Substitutions in a minibinder against a GGDEF domain-containing protein

The starting design is a 69-residue minibinder that rests three strands, a helix and a long end loop against a GGDEF domain-containing protein from Thiolapillus sp. All structures and outcomes here are model predictions, so experiments might show different binding effects.

Target sequence: PSGAMRTTGKQCGLAATGVYQPSLRSPWLAAMAVRDHLTGCYNRHGFSELAGIYLKQARSSPDSMSFLLLDLDLFKNINDSFGHDMGDKVLSAVGKLLVSECRSDDLVARYGGEEFVVLLPHCGKKAAMKTARRLRKKTEHLCPAGIRVTTSIGVTRVPKRCSPDLDKMLKAADQAVYRAKKKGRNCVRYCSYPDEPEKMPLSTTSQG

Starting design: MHQLLRLKVRPPGSDEIVTVPVIAPAEDENARDEAIRRLRARGYEVLEVSSMTVDLEGVNTDKLFIRLD

Predicted structure:
Amino acid sequence: PSGAMRTTGKQCGLAATGVYQPSLRSPWLAAMAVRDHLTGCYNRHGFSELAGIYLKQARSSPDSMSFLLLDLDLFKNINDSFGHDMGDKVLSAVGKLLVSECRSDDLVARYGGEEFVVLLPHCGKKAAMKTARRLRKKTEHLCPAGIRVTTSIGVTRVPKRCSPDLDKMLKAADQAVYRAKKKGRNCVRYCSYPDEPEKMPLSTTSQG
Amino acid sequence: MHQLLRLKVRPPGSDEIVTVPVIAPAEDENARDEAIRRLRARGYEVLEVSSMTVDLEGVNTDKLFIRLD
Repeated sequence: PSGAMRTTGKQCGLAATGVYQPSLRSPWLAAMAVRDHLTGCYNRHGFSELAGIYLKQARSSPDSMSFLLLDLDLFKNINDSFGHDMGDKVLSAVGKLLVSECRSDDLVARYGGEEFVVLLPHCGKKAAMKTARRLRKKTEHLCPAGIRVTTSIGVTRVPKRCSPDLDKMLKAADQAVYRAKKKGRNCVRYCSYPDEPEKMPLSTTSQG
Repeated sequence: MHQLLRLKVRPPGSDEIVTVPVIAPAEDENARDEAIRRLRARGYEVLEVSSMTVDLEGVNTDKLFIRLD
């Protein structure tokens, strides 16, 4: 025998009782199409659906909310230097860190290949920047599989007076990530939520 | 109206933490305890639970969420 077994004799609570039963555990969570299997975060589709629910609720009971876009710095170089299997381990570790560090109210998702997003309900600019700086720092110190990884983070905040819109949040956060990368990566930048003229409908009631 | 529960959990035999979204009727006062019970029965450790009242009209919840209704 190849010793294929000796790694995790620590199977937590492993007992002849079969505490771990993949079919019972896997089907329930695996049936949820909202997850990214590599990272445990929500996937892009699940995030879009959950975010839609949050944004609808915010329109009914307005409160500030903030949005973070995290882009792993130079991730292609990690793949090139260590192979895609190791890149996957880096992604998995970062995603798990993000889920662990955020509240259950927060939505954490892998939105692209090396991009993660976090929606922070009931969260103004100051608190969002504090959270983003903490996530940046923890990512820098994570060193998954001994590999140093950093992230550039863009932050935006939707004021109470504005109707929240996912595309606008993404656009503002993406601009902030671009600024972070121009400033040398491994940092956090903020961009204001895009203003739109509230008079766009022009269906003024005073129009005869 | 519904409630959207978000349960932060640790799967059995894992150091991972994941968040599980669960939908229940807004007036179901037992929804939180029932969601916890079902996850614990499957060996999950429940670390945090948040709930919010939501309007699911026009939202496709098919195959996306665990439902308690």

On the polar side of the interface, binder R6, K8, E48 and S50 form hydrogen bonds along the target stretch from V99 to D105. Binder M52, V54, L56 and V59 lie along the target helix bearing I53, Y54 and Q57. Binder P21 sits against target M32 and Y42, while the binder's helix covers target W28. This design is the current lead until a variant outranks it.

What happens with S50→L and V54→I, both in the binder's third strand? The variant ranks far worse. Binder S50 hydrogen-bonds to target S104 and D105, which a leucine side chain cannot do, and binder V54 rests on target I53. The variant has no reliable placement on the target, and neither substitution can be singled out.

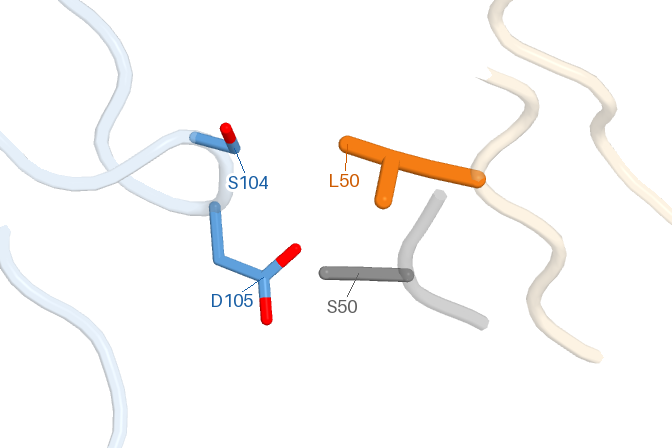
S50→L beside target S104 and D105, with the old side chain gray, the new one orange and target residues blue. In every panel, a dashed line is a polar contact in that particular model; a bond that most other predictions lack is treated as absent in the text.

How does V54→M fare on its own? It ranks far worse than the current lead. A compact, branched side chain against target I53 becomes a long, flexible one. Valine may suit both the strand and the available space better, but the new complex is too uncertain to confirm this.

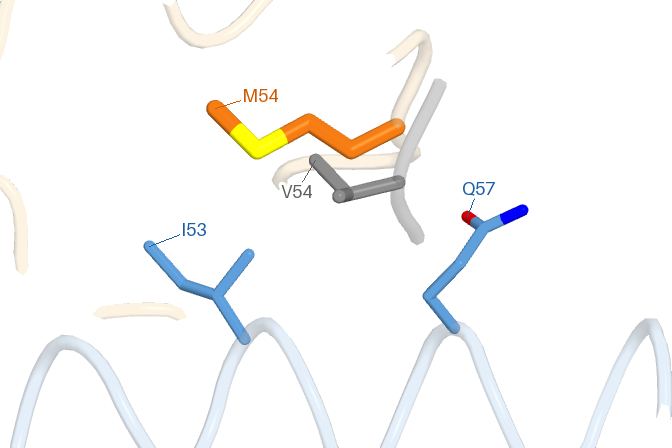
V54→M with target I53 and Q57.

What about P21→T in the second strand with D55→L in the end loop? Together they rank far worse, and no dependable binding arrangement emerges. The pair removes the proline ring lying against target M32 and Y42, along with the negative charge that pairs with target K56. Either loss could matter.

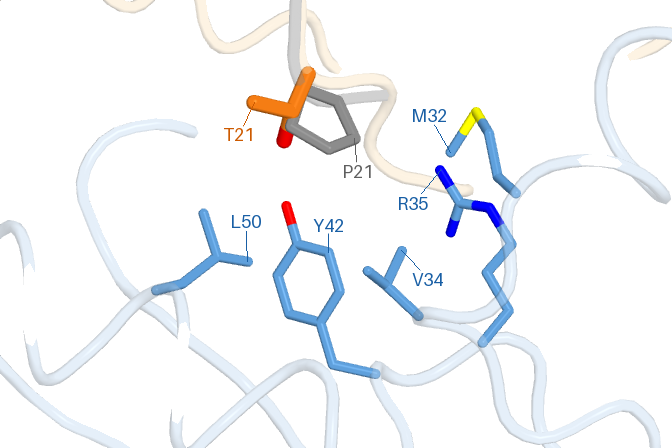
P21→T, overlaid on the earlier pose, near target M32, V34 and Y42.

How do the third-strand neighbors M52→T and T53→H compare with the current lead? This variant ranks far worse. Binder M52 spans target Y54 and Q57, whereas the shorter threonine reaches only Q57. Binder H53 adds a backbone hydrogen bond to that glutamine, but binder E48 and S50 lose their packing against target R103 and D105, suggesting a looser fit along the strand.

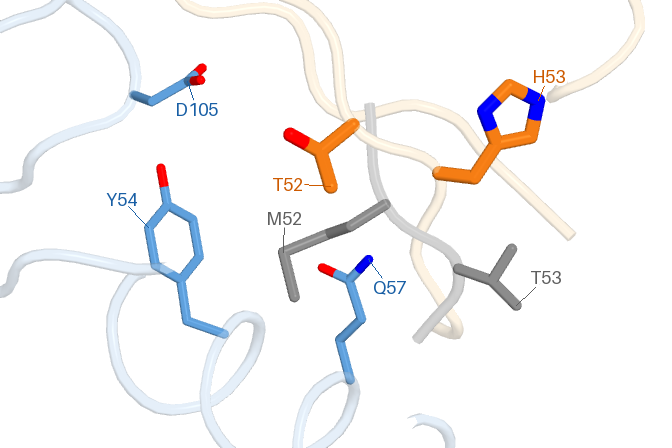
M52→T and T53→H with target Y54, Q57 and D105.

What comes of pairing P21→Y with E48→D? The result ranks far worse. Tyrosine may be too bulky for the proline's place beside target M32 and Y42, and aspartate may be too short to keep glutamate's contacts with target R103 and S104. Both ideas are tentative, since the variant cannot be placed with confidence.

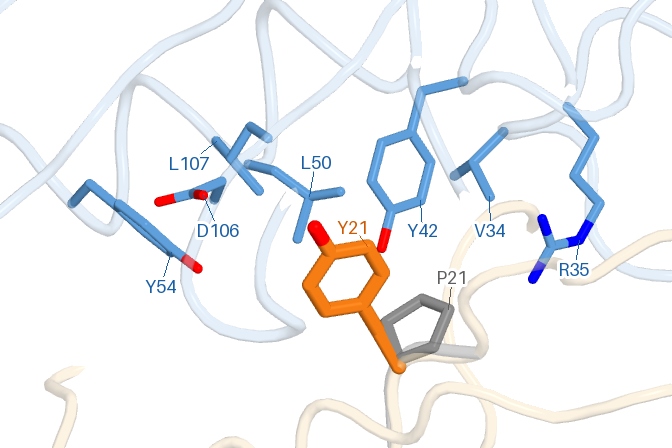
P21→Y, overlaid on the earlier pose, near target V34, R35, Y42 and L50.

What does P11→L do in the loop after the first strand? It ranks better and becomes the current lead. Neither proline nor leucine touches the target consistently here, and binder S50 loses its hydrogen bond to target D105. The contacts do not explain the gain.

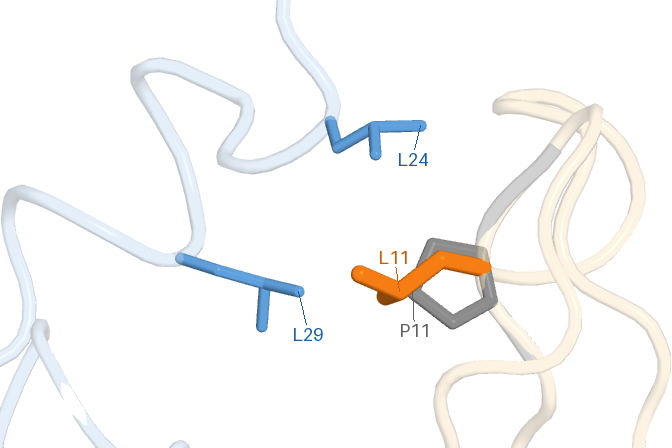
P11→L with target L24 and L29.

With L11 carried forward, how does K8→S in the first strand fare? The variant ranks far worse, and its position on the target is uncertain. Binder K8 reaches across to hydrogen-bond with the backbone of target S100 and C102. Lysine's charged tip suits carbonyl oxygens exposed at a helix end, and serine is probably too short to reach them.

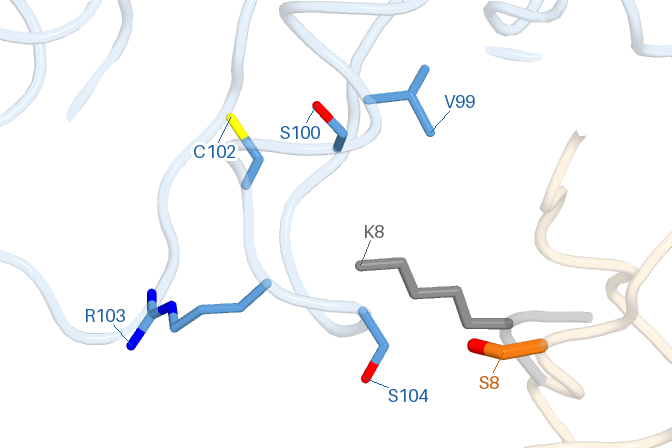
K8→S with target V99, S100, C102, R103 and S104.

What if the only substitution is P21→I? It ranks far worse. In the current lead, the proline nestles against target V34 and Y42. Isoleucine keeps Y42 but trades V34 for target L50 as the binder shifts. Binder S50 regains its hydrogen bond to target D105, but binder L4 leaves target L50, and binder E48 and S50 each lose contact of some kind with target S104. Proline's compact shape seems to matter beyond its being nonpolar.

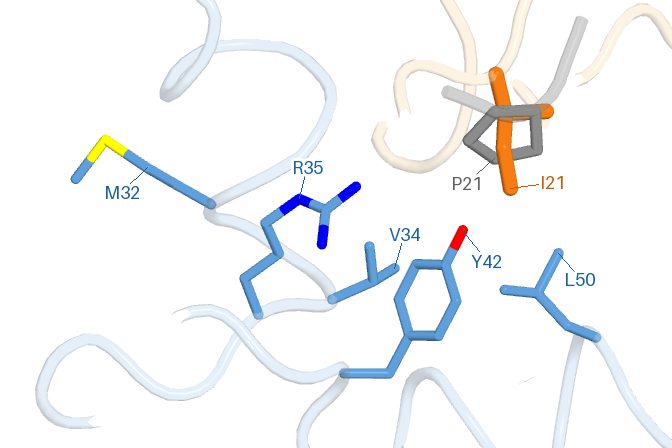
P21→I with target M32, V34, Y42 and L50.

Where does S50→T with I66→A rank? Far worse than the current lead. Binder T50 hydrogen-bonds to target S104 and D105, but alanine in the end loop gives up isoleucine's contact with target W28 and only grazes target L29 and A33. The binder also moves, losing contacts with target L50 and R103. Lost nonpolar packing is a plausible cause, though the two effects cannot be separated.

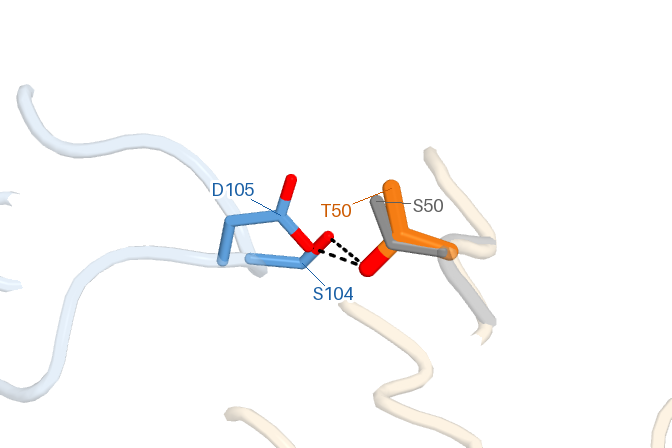
S50→T beside target S104 and D105, with the old binder overlaid on the new pose.

And if S50→T is combined with E48→D? That pair ranks worse. Binder D48 keeps a hydrogen bond to target S104 but loses glutamate's bond to its backbone and the packing against target R103 and S104. Binder T50 gains a hydrogen bond to target D105 while ceasing to rest against S104. The added bond apparently does not make up for the looser fit.

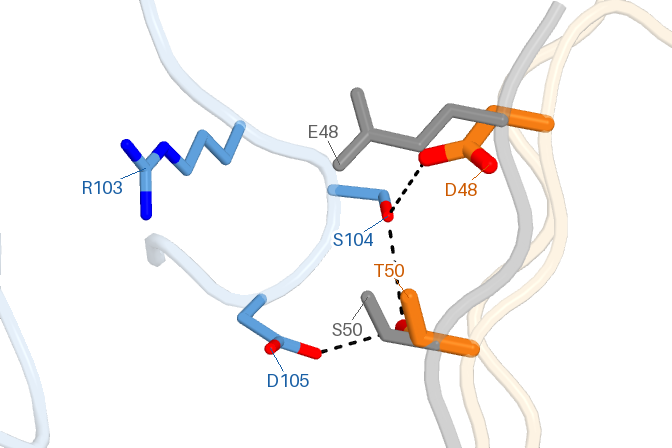
S50→T and E48→D with target R103, S104 and D105.

What is the effect of V18→E in the second strand? The variant ranks better and takes over as the current lead. Valine simply lies against target R35, while glutamate contacts both target R25 and R35 and forms salt bridges with them. Placing a negative charge beside these arginines is the likely benefit.

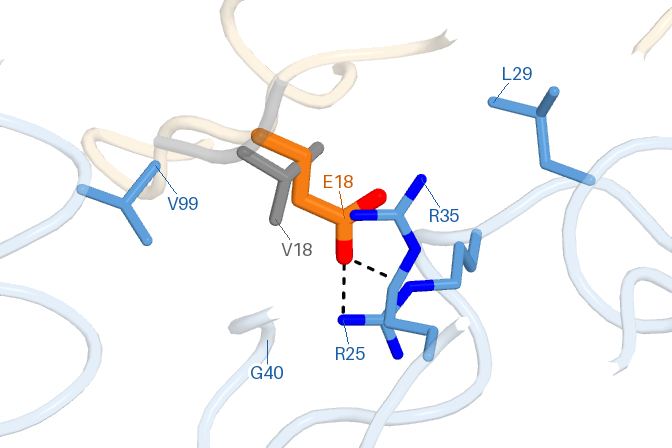
V18→E with target R25, L29 and R35.

With L11 and E18 in place, what do R6→A and Y44→F do? They rank worse. Binder A6 still touches target S104 but lacks arginine's hydrogen bond to target Y54 and salt bridge to target D105. Binder F44 rests against target S26 and L29, yet has no hydroxyl to bond with the S26 backbone. Either polar loss could account for the drop.

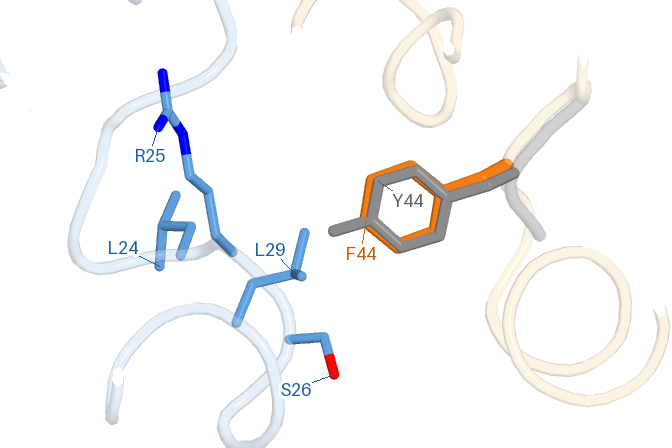
Y44→F with target L24, R25, S26 and L29.

How about V49→T with L64→W? This combination ranks far worse. Binder position 49 only brushes target S104 with either side chain. In the end loop, leucine touches target V34 and E49, whereas tryptophan touches target A33 and V34, and the binder settles differently. The large ring may force that movement, although threonine could also disturb the binder's own fold.

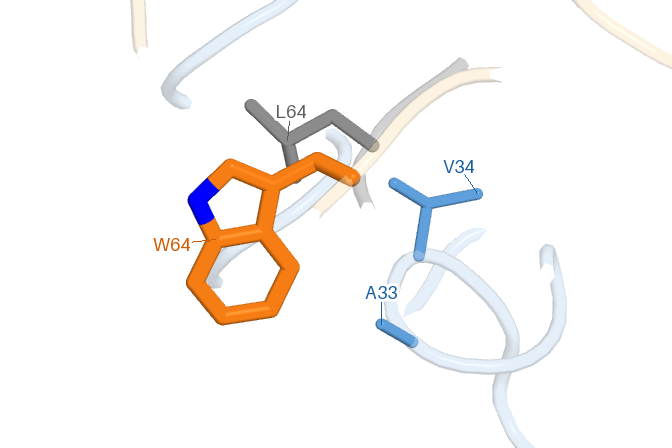
L64→W beside target A33 and V34, with the old binder overlaid on the new pose.

What does M52→T do without T53→H? Alone, it ranks far worse. Threonine loses methionine's contact with target Y54 and scarcely reaches target Q57, while binder S50 again loses its packing against target D105. Both variants carrying T52 thus suggest that this site needs a longer nonpolar side chain.

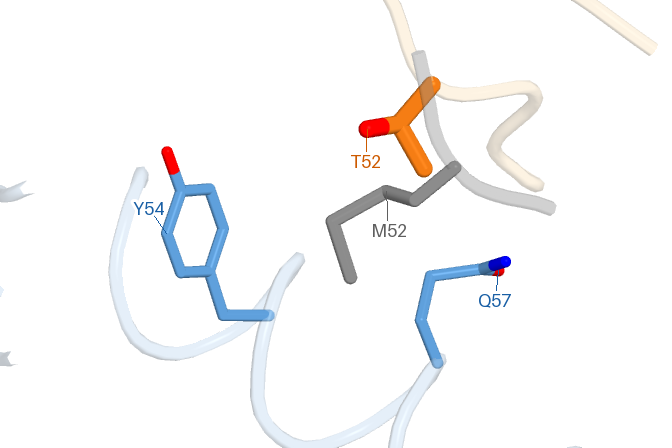
M52→T with target Y54 and Q57.

What follows from T19→V in the second strand and F65→A in the end loop? The variant ranks better, and both substitutions join the current lead. Binder V19 loses threonine's contact with target S104, keeps the backbone hydrogen bond to target R35 and adds one to target Y42. Binder A65 gives up phenylalanine's packing against target L50 and I53 and just skims target M32. Meanwhile, binder L64 reaches target L50 and binder K63 meets target A33. A better-seated strand or a resettled loop could explain the gain.

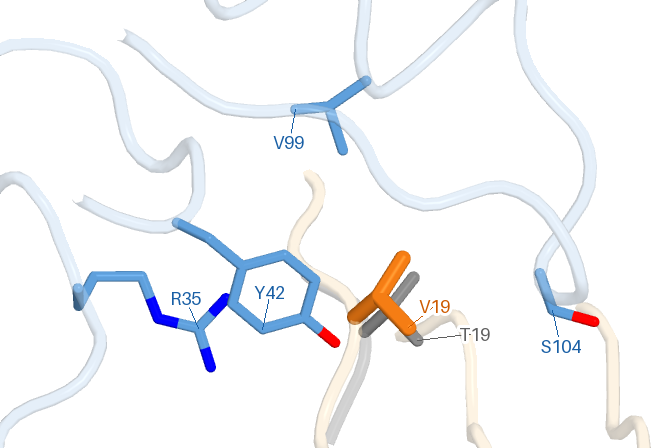
T19→V with target R35, Y42, V99 and S104.

That variant is the best design overall. It carries P11→L, V18→E, T19→V and F65→A, ranks far better than the start, and has a confidently predicted interface in which binder L11 now rests against target L24 and R25.

Final design: MHQLLRLKVRLPGSDEIEVVPVIAPAEDENARDEAIRRLRARGYEVLEVSSMTVDLEGVNTDKLAIRLD

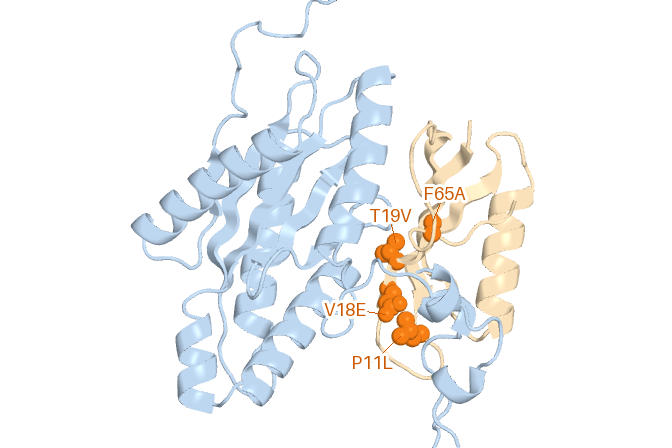
The whole final complex, with the target pale blue, the binder pale orange and side chains that differ from the start as orange spheres.

For this target, the predictions favor an acidic residue at binder position 18, facing target R25 and R35. They also favor long polar side chains at binder positions 6, 8 and 48, with serine at 50, along target S100 to D105, although only K8 is tested alone. The nonpolar contacts appear to depend on shape: binder P21 against target Y42, long M52 against target Y54, and compact V54 against target I53. Binder L11 is favored too, as is V19 together with A65.

The predictions argue against shortening binder K8 or M52, enlarging V54 or replacing P21. Paired substitutions suggest, less firmly, keeping the charge of binder D55, the hydroxyl of Y44, and medium-sized nonpolar side chains at binder positions 64 and 66.